# Reading a minibinder's interface with an integrase

The target, an integrase from Catenulispora (possibly a single domain of it): MSAPGTGAPDTPPTGSTAADLIAFWDWAQATGQVRHDTGRANKLACHRILSTRPQWQSLDARALDPEALIDAFMMANTDVLAIGTIDNYASTFRKALGLFRDYLADPDGWTPLRPRHRKRPRRPIHGAERTPGHLQILLAEGRTAELIYPADLTSADAAAAIHTLRKVLPTLPGINATGETS

The starting design, a 93-residue minibinder: SPLQTIELPFTAAGKSGIVTVRAPKSSDGEEIAQSLENWRPVFENLARKILLGIDPDDAKKKLKGVLSHLVKRFKLESIRLSVADYVFEVKGN

Predicted structure:
């Protein structure tokens, strides 16, 4: 068994450089914000594409042109990598940079939520007071659960719902009970 | 919509080739031309491999991939590479 040698920080980086982008994904995988494989893939794609530039570590991640970087990466690697592999690195880099930019824009509110496929928009209408509330609950590895609740939920209703969920969730079909039966 | 045409002549394995782009006039033609010039060594190397028979099926696949990438990046109407008797064309939308 090898010791974890990364020394990844307990807190996310505070800067906005490409080096901070790499450190961000080290932090995210080390602290369970994303699956280890996802964090590793994001870090690798960022490193491969960013390293097409000299002194890339000091570049401002907010100012990067990802399409120019992807072009440079593709030009440099067309002879040695399969085209599908290049496309996968490019797709991963776009997503990983975008999530880091989301973090920089709102560090306290950031979540590793994946971009949603098209959702049905909820239009503001005069009857919006009756529109149910939505709470997204962040789970491990970038997964989410959503709670939909009535607009007029009382504290008594909330307590009853919590009681019911506590009883019912462990018994749902397909729930993986690995060590969580307390 | 009016179009502009941008061409990049090249040579590979002693044969003349040309890359021809058809793009909307609203596009930045100078940016596209500079991008084609930056891609010139890739076009020349892939065309050379195809002409000399050096893993030519792989080179053709990679060439089509590069052309498809450029169509998407610049929202081109089309891009065409011809060299000797070979023609490769990818159209937008």
């Amino acid at each position: 068994m090898s010791a974890p040698g990364t020394g990844a920080p307990d807190t996310p980086p505070t800067g906005s450089t490409a080096a901070d982008l790499i450190a961000f994904w080290d932090w995210a995988q080390a602290t369970g914000q994303v699956r280890h494989d996802t964090g590793r893939a994001n870090k690798l794609a960022c490193h491969r594409i960013l390293s097409t530039r000299p002194q890339w570590q000091s570049l401002d991640a907010r100012a990067l042109d990802p399409e120019a970087l992807i072009d440079a990466f593709m030009m440099a690697n067309t002879d040695v990598l399969a085209i599908g592999t290049i496309d996968n690195y490019a797709s991963t880099f776009r997503k990983a940079l975008g999530l880091f930019r989301d973090y920089l824009a709102d560090p306290d509110g950031w979540t590793p939520l994946r971009p949603r496929h098209r959702k049905r928009p909820r239009r503001p209408i005069h009857g919006a007071e009756r529109t149910p509330g939505h709470l997204q609950i962040l789970l491990a590895e970038g997964r989410t659960a959503e709670l939909i609740y009535p607009a007029d939920l009382t504290s008594a209703d909330a307590a009853a719902a919590i009681h019911t969920l506590r009883k019912v969730l462990p018994t749902l079909p397909g729930i993986n009970a690995t060590g969580e039966t307390s | 919509s009016p179009l502009q045409t941008i061409e990049l002549p090249f040579t590979a394995a002693g044969k003349s080739g040309i890359v021809t782009v058809r793009a909307p006039k609203s596009s930045d033609g100078e940016e596209i031309a500079q991008s084609l010039e930056n891609w010139r060594p890739v076009f020349e190397n892939l065309a050379r491999k195809i002409l000399l028979g050096i893993d030519p099926d792989d080179a053709k696949k990679k060439l089509k991939g590069v052309l498809s990438h450029l169509v998407k990046r610049f929202k081109l109407e089309s891009i065409r590479l011809s060299v000797a008797d070979y023609v490769f064309e990818v159209k937008g939308n």

The site combines the target's acidic Glu67, Asp71 and Asp79 with its nonpolar Met74, Met75 and Ile83, and with Thr78, which lies beside Asp79 in a loop. The binder meets this surface with helices 1 and 2.

All structures and outcomes here are computed predictions, and none has been measured. Each mutant is made from the working design, the best so far, and compared with it. A change is carried forward only where stated.

## 1. W39V

With W39V in helix 1, the modelled interface deteriorates sharply. The binder's Trp39 rests against the target's Asp71, Met74 and Met75, whereas the valine mutant cannot be placed reliably on the target. A small branched side chain probably cannot cover the surface that the broad indole ring spans.

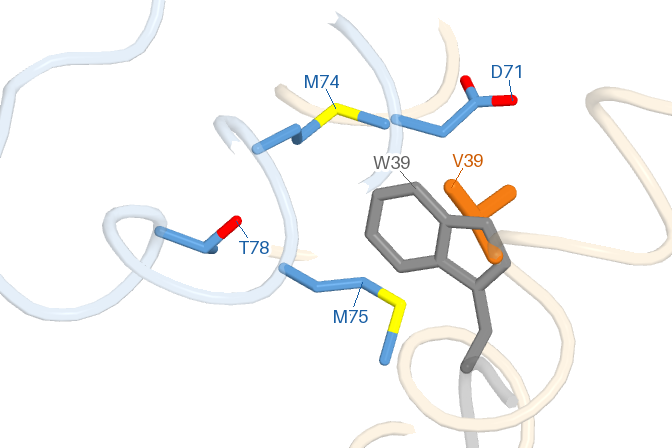
W39V beside target Asp71, Met74, Met75 and Thr78, with the old side chain gray, the new one orange and target residues blue. Here and below, any dashes link polar atoms that lie close in one sampled model; some don't hold up in repeat predictions, and the text doesn't count them.

## 2. H69F

The change H69F, in helix 2, makes the modelled interface deteriorate. The binder's His69 hydrogen-bonds to target Asp71 and touches Met74. Phenylalanine lies against target Ile70, Asp71 and Met74, and binder Val66 gains contact with Met74, but the hydrogen bond is gone. Extra packing apparently does not make up for a polar partner to the carboxylate.

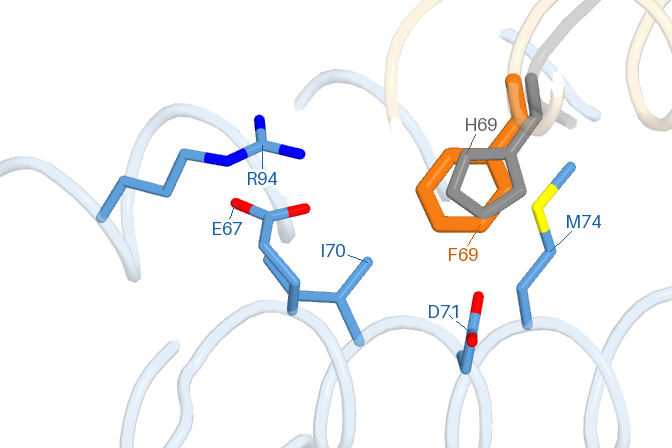
H69F among target Glu67, Ile70, Asp71, Met74 and Arg94.

## 3. N45F

When helix 1 carries N45F, the modelled interface deteriorates. The binder's Asn45 only grazes target Asp79. Phenylalanine presses against that aspartate, which loses its salt bridge to binder Lys49. Trading a charged partner for a nonpolar ring is the likely cost.

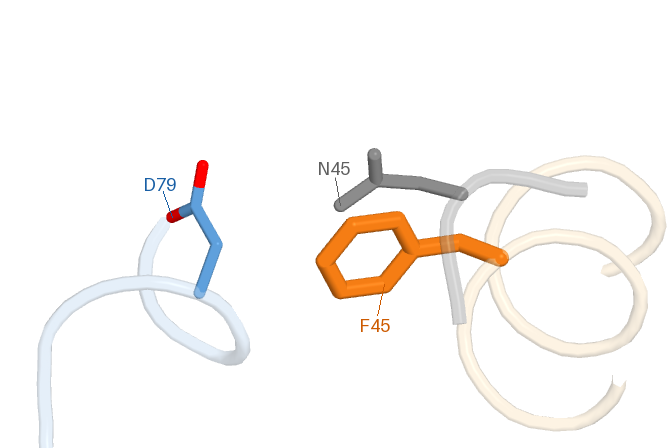
N45F beside target Asp79.

## 4. V66L

V66L lengthens a side chain in helix 2, and the modelled interface deteriorates. Valine is at the edge of contact with target Met74 and Thr78, while leucine just brushes Met74. Elsewhere, binder Val42 loses its packing against target Met75, so the added bulk may disturb how the helices sit.

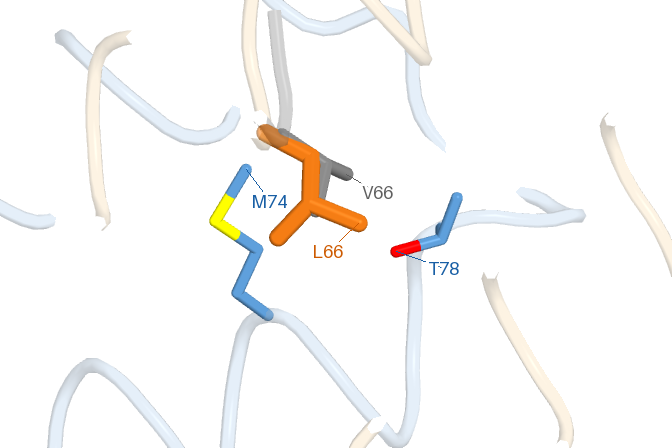
V66L near target Met74 and Thr78.

## 5. K61R

K61R, in helix 2, leaves the modelled interface about the same. The lysine leans on target Ile83, and the arginine finds no lasting partner. This particular contact therefore seems dispensable.

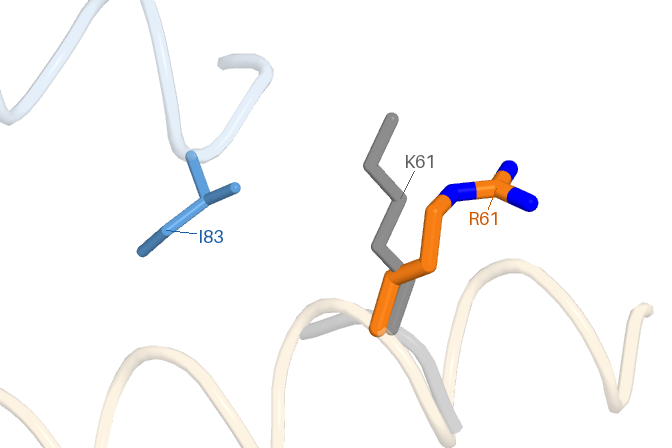
K61R with target Ile83.

## 6. H69A

In the H69A mutant, the modelled interface deteriorates severely. Alanine can offer neither histidine's hydrogen bond to target Asp71 nor its reach toward Met74, and no dependable binding arrangement emerges. Phenylalanine was less damaging at this helix 2 position, which suggests that size matters as well as polarity.

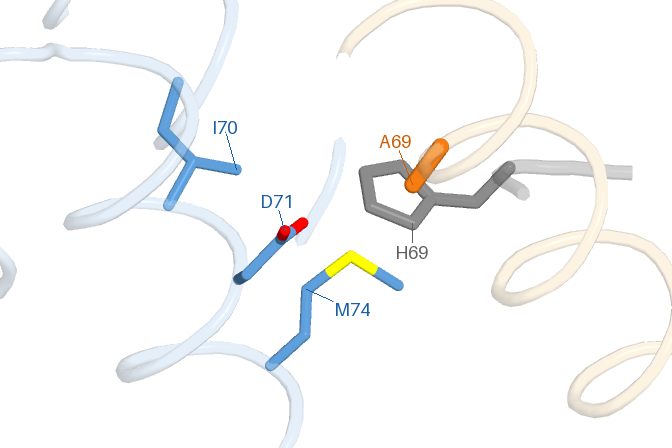
H69A with target Ile70, Asp71 and Met74.

## 7. L46R

L46R puts a charge into helix 1, and the modelled interface deteriorates. Leucine sits against target Thr78, whereas arginine forms a salt bridge with target Asp79. The binder shifts: its Val42 leaves Met75, its Lys49 parts from Asp79, and its Lys62 loses a hydrogen bond to the Thr78 backbone. The new salt bridge appears to be worth less than the contacts it displaces.

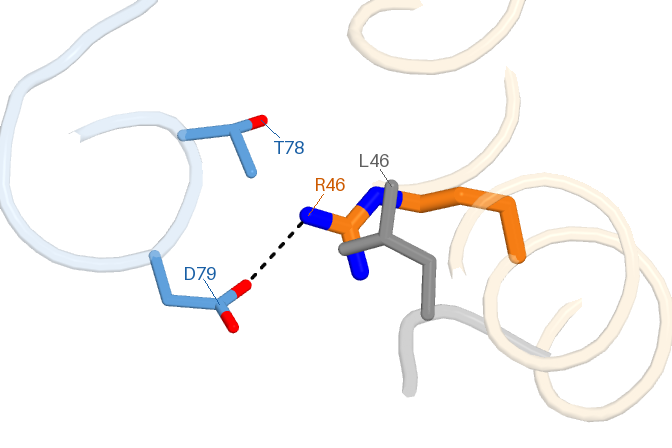
L46R beside target Thr78 and Asp79.

## 8. H69R

With H69R, the modelled interface improves, and this mutant becomes the working design. Where histidine engaged target Asp71 and Met74, arginine forms salt bridges with Glu67 and Asp71, hydrogen-bonds to the Glu67 backbone and lies along Ile70. Binder Val66 gains contact with target Met74, while binder Arg73 stops packing against Asp71.

A long, positive hydrogen-bond donor plausibly suits this acidic patch better than histidine, phenylalanine or alanine. The benefit seems to outweigh any repulsion from the target's nearby Arg94.

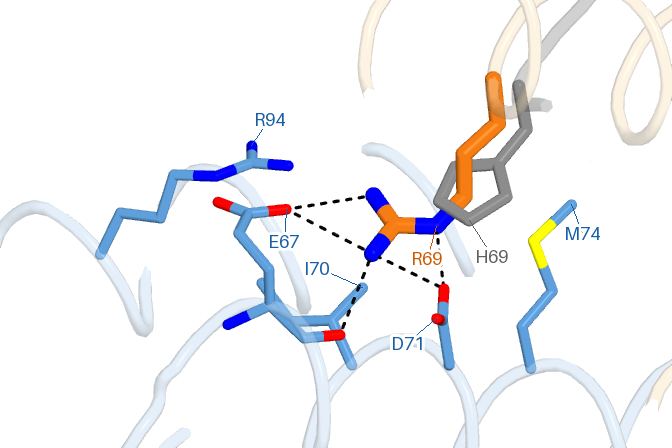
H69R among target Glu67, Ile70, Asp71, Met74 and Arg94.

## 9. V42S

After V42S in helix 1, the modelled interface deteriorates greatly. Valine nestles against target Met75, but serine hardly reaches it, and the binder moves. A small polar group is probably a poor substitute for the hydrophobic contact that helps seat this helix.

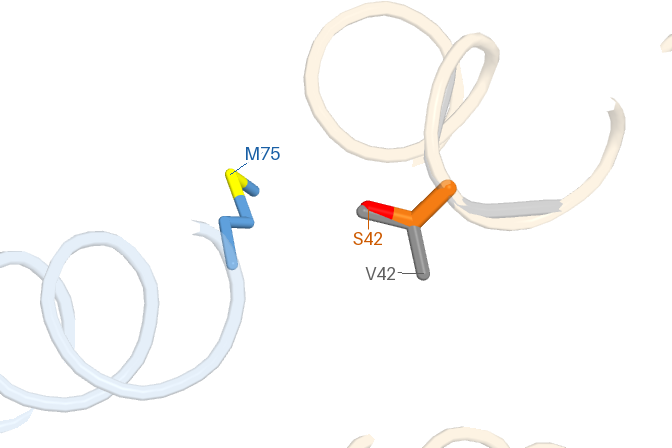
V42S near target Met75, with the old binder superimposed on the new pose.

## 10. K49L

K49L removes a charge from helix 1, and the modelled interface deteriorates. The lysine pairs with target Asp79, while leucine makes no persistent contact with the target. This salt bridge also disappeared with N45F and L46R, and changing the lysine itself gives more direct evidence that it contributes.

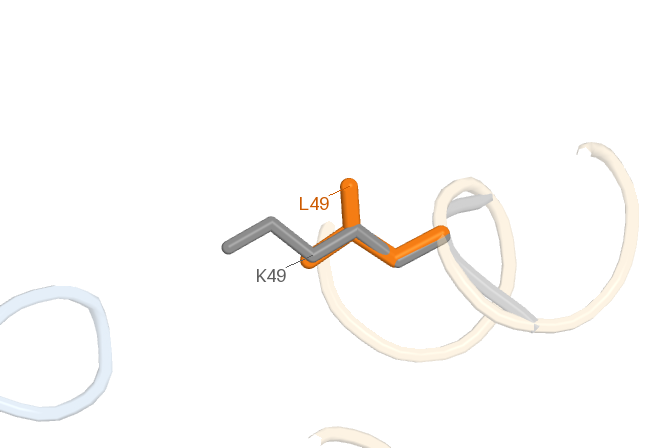
K49L, with the old binder superimposed on the new pose and no target residue close enough to draw.

## 11. R73L

With R73L in helix 2, the modelled interface deteriorates steeply. Leucine preserves arginine's packing against target Glu67 but cannot form its salt bridge to Asp71. Binder Arg69 gains contact with target Met74, without rescuing the mutant. The missing charge is the likeliest explanation.

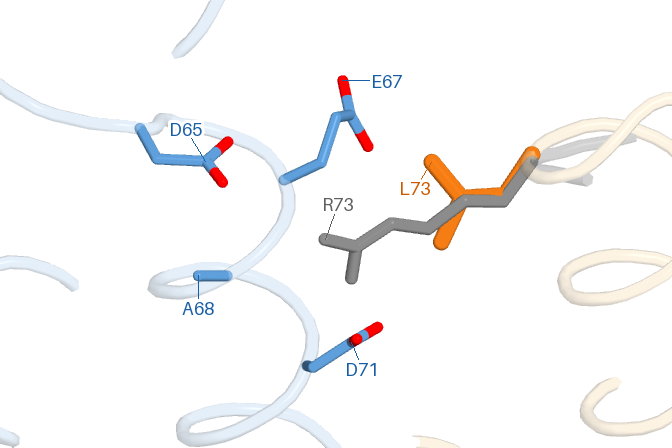
R73L with target Asp65, Glu67, Ala68 and Asp71.

## 12. R73M

R73M also makes the modelled interface deteriorate sharply. Methionine is long and flexible, yet it cannot reproduce arginine's salt bridge to target Asp71. The mutant's placement is too uncertain for new contacts to be read. Taken with R73L, this suggests that a nonpolar chain is not enough here.

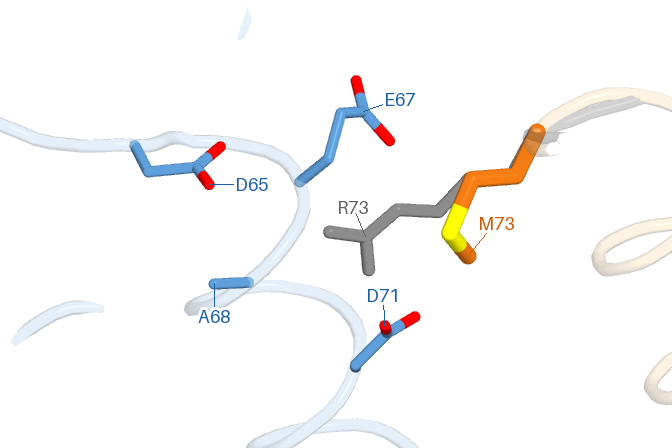
R73M superimposed on the earlier design's pose, with target Asp65, Glu67, Ala68 and Asp71.

## 13. G65M

G65M adds a side chain to helix 2, and the modelled interface improves. Glycine scarcely reaches target Met74 and Ile83, whereas methionine packs against both. Binder Lys62 also gains contact with Ile83 and binder Arg69 with Met74, although binder Val66 loses its own contact with Met74.

Methionine probably fills an empty space between nonpolar target residues, and it may also steady the helix, since glycine is a poor helix former. The working design now carries H69R and G65M.

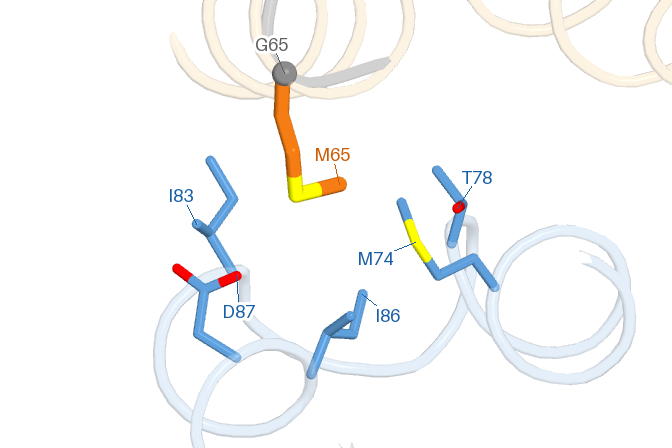
G65M with target Met74, Thr78, Ile83, Ile86 and Asp87, the old binder superimposed on the new pose.

## 14. L52E

Under L52E, in helix 1, the modelled interface is essentially unchanged. Neither leucine nor glutamate keeps in touch with the target, which may explain why a negative charge is tolerated despite the acidic site.

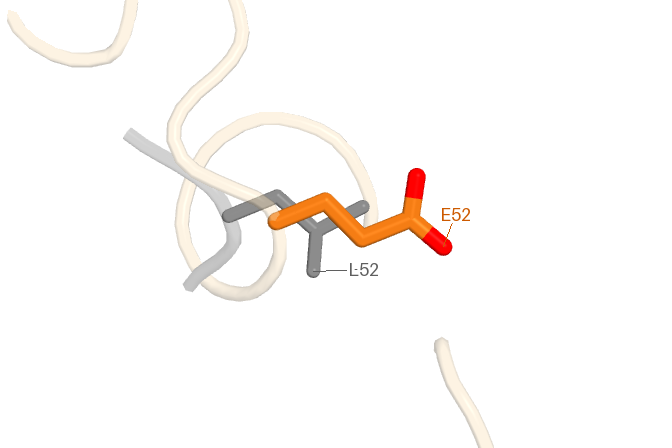
L52E, with no target residue near enough to draw.

## 15. K62A

When K62A shortens a side chain in helix 2, the modelled interface deteriorates. Lysine hydrogen-bonds to the backbone of target Thr78 and Leu81 and lies against Thr78 and Ile83. Alanine retains only the Ile83 contact.

The binder shifts, so that its Asp58 hydrogen-bonds to the Ile83 backbone and its Lys61 touches that residue. Meanwhile its Leu46 leaves Thr78, its Lys49 loses the salt bridge to Asp79, and its Arg73 stops packing against Glu67. Lys62 thus seems to hold the binder in register by gripping the target's loop.

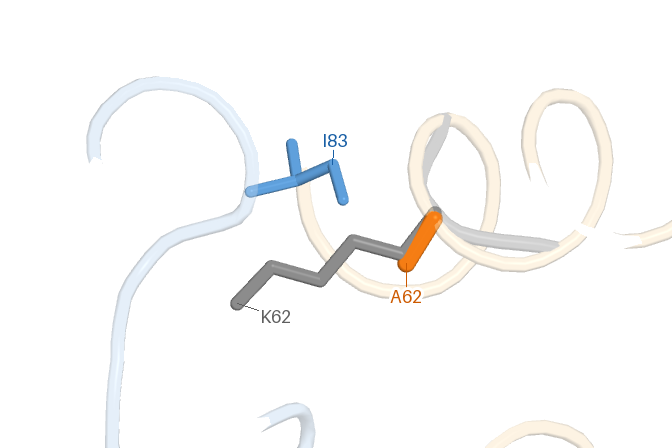
K62A near target Ile83, with the old binder superimposed on the new pose.

## 16. D55N

D55N neutralizes a binder loop residue, and the modelled interface holds roughly steady. Neither aspartate nor asparagine makes lasting contact with the target, so this charge appears to matter little.

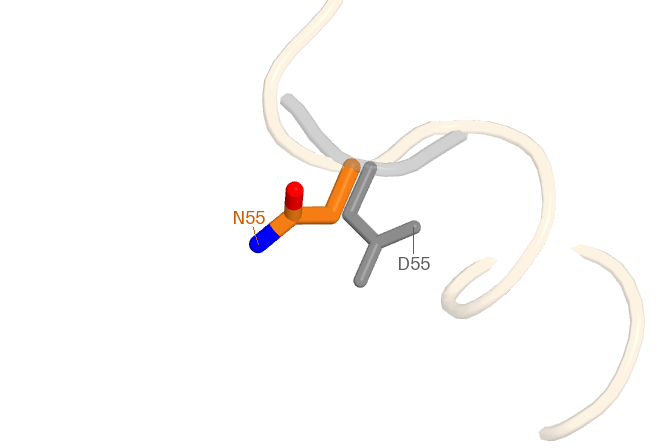
D55N, with no target residue within drawing range.

## 17. I54K

I54K, in the same loop, makes no appreciable difference to the modelled interface. Lysine, like isoleucine, has no consistent target contact. Positive charge seems to need a partner within reach to be useful.

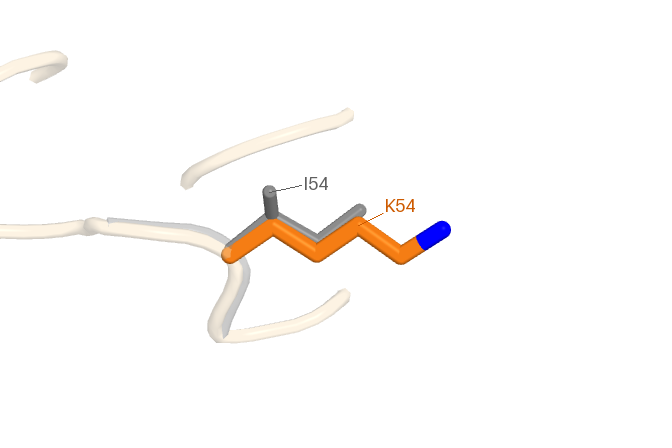
I54K, with no target residue close enough to show.

## What this target wants from a binder

The best design overall carries H69R and G65M, and its modelled interface is confidently predicted and improves on the start.

Its sequence: SPLQTIELPFTAAGKSGIVTVRAPKSSDGEEIAQSLENWRPVFENLARKILLGIDPDDAKKKLKMVLSRLVKRFKLESIRLSVADYVFEVKGN

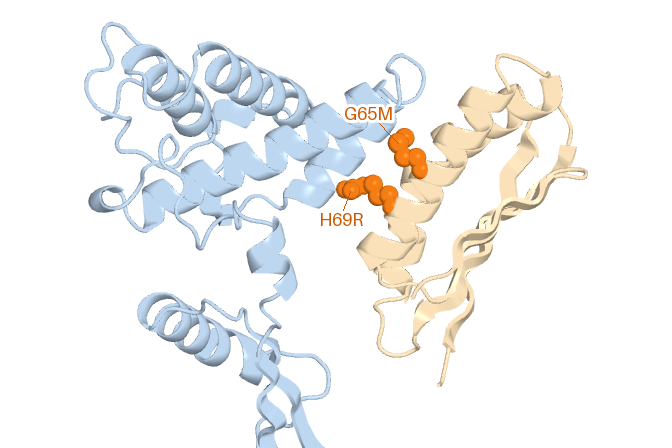
The final complex, with the target pale blue, the binder pale orange and the side chains changed by H69R and G65M as orange spheres.

The predictions favor long, positive side chains facing the target's acids. Binder Arg69 pairs with Glu67 and Asp71, binder Arg73 with Asp71, and binder Lys49 with Asp79, which in the final design also accepts a hydrogen bond from binder Asn45. Binder position 62 is best served by a side chain that, like lysine, can donate hydrogen bonds to the backbone of the target's loop.

Between these polar anchors, the predictions favor well-fitted hydrophobic groups. The binder's broad Trp39 covers target Met74 and Met75, its Val42 meets Met75, its Leu46 rests on Thr78, and its Met65 spans Met74 and Ile83.

They disfavor small replacements at binder positions 39, 62 and 69, nonpolar ones at 49, 69 and 73, and a small polar one at 42. Bulk at 45 or 66 and arginine at 46 are also best avoided, as each comes with the loss of existing contacts. The changes tried at 52, 54, 55 and 61 make little predicted difference.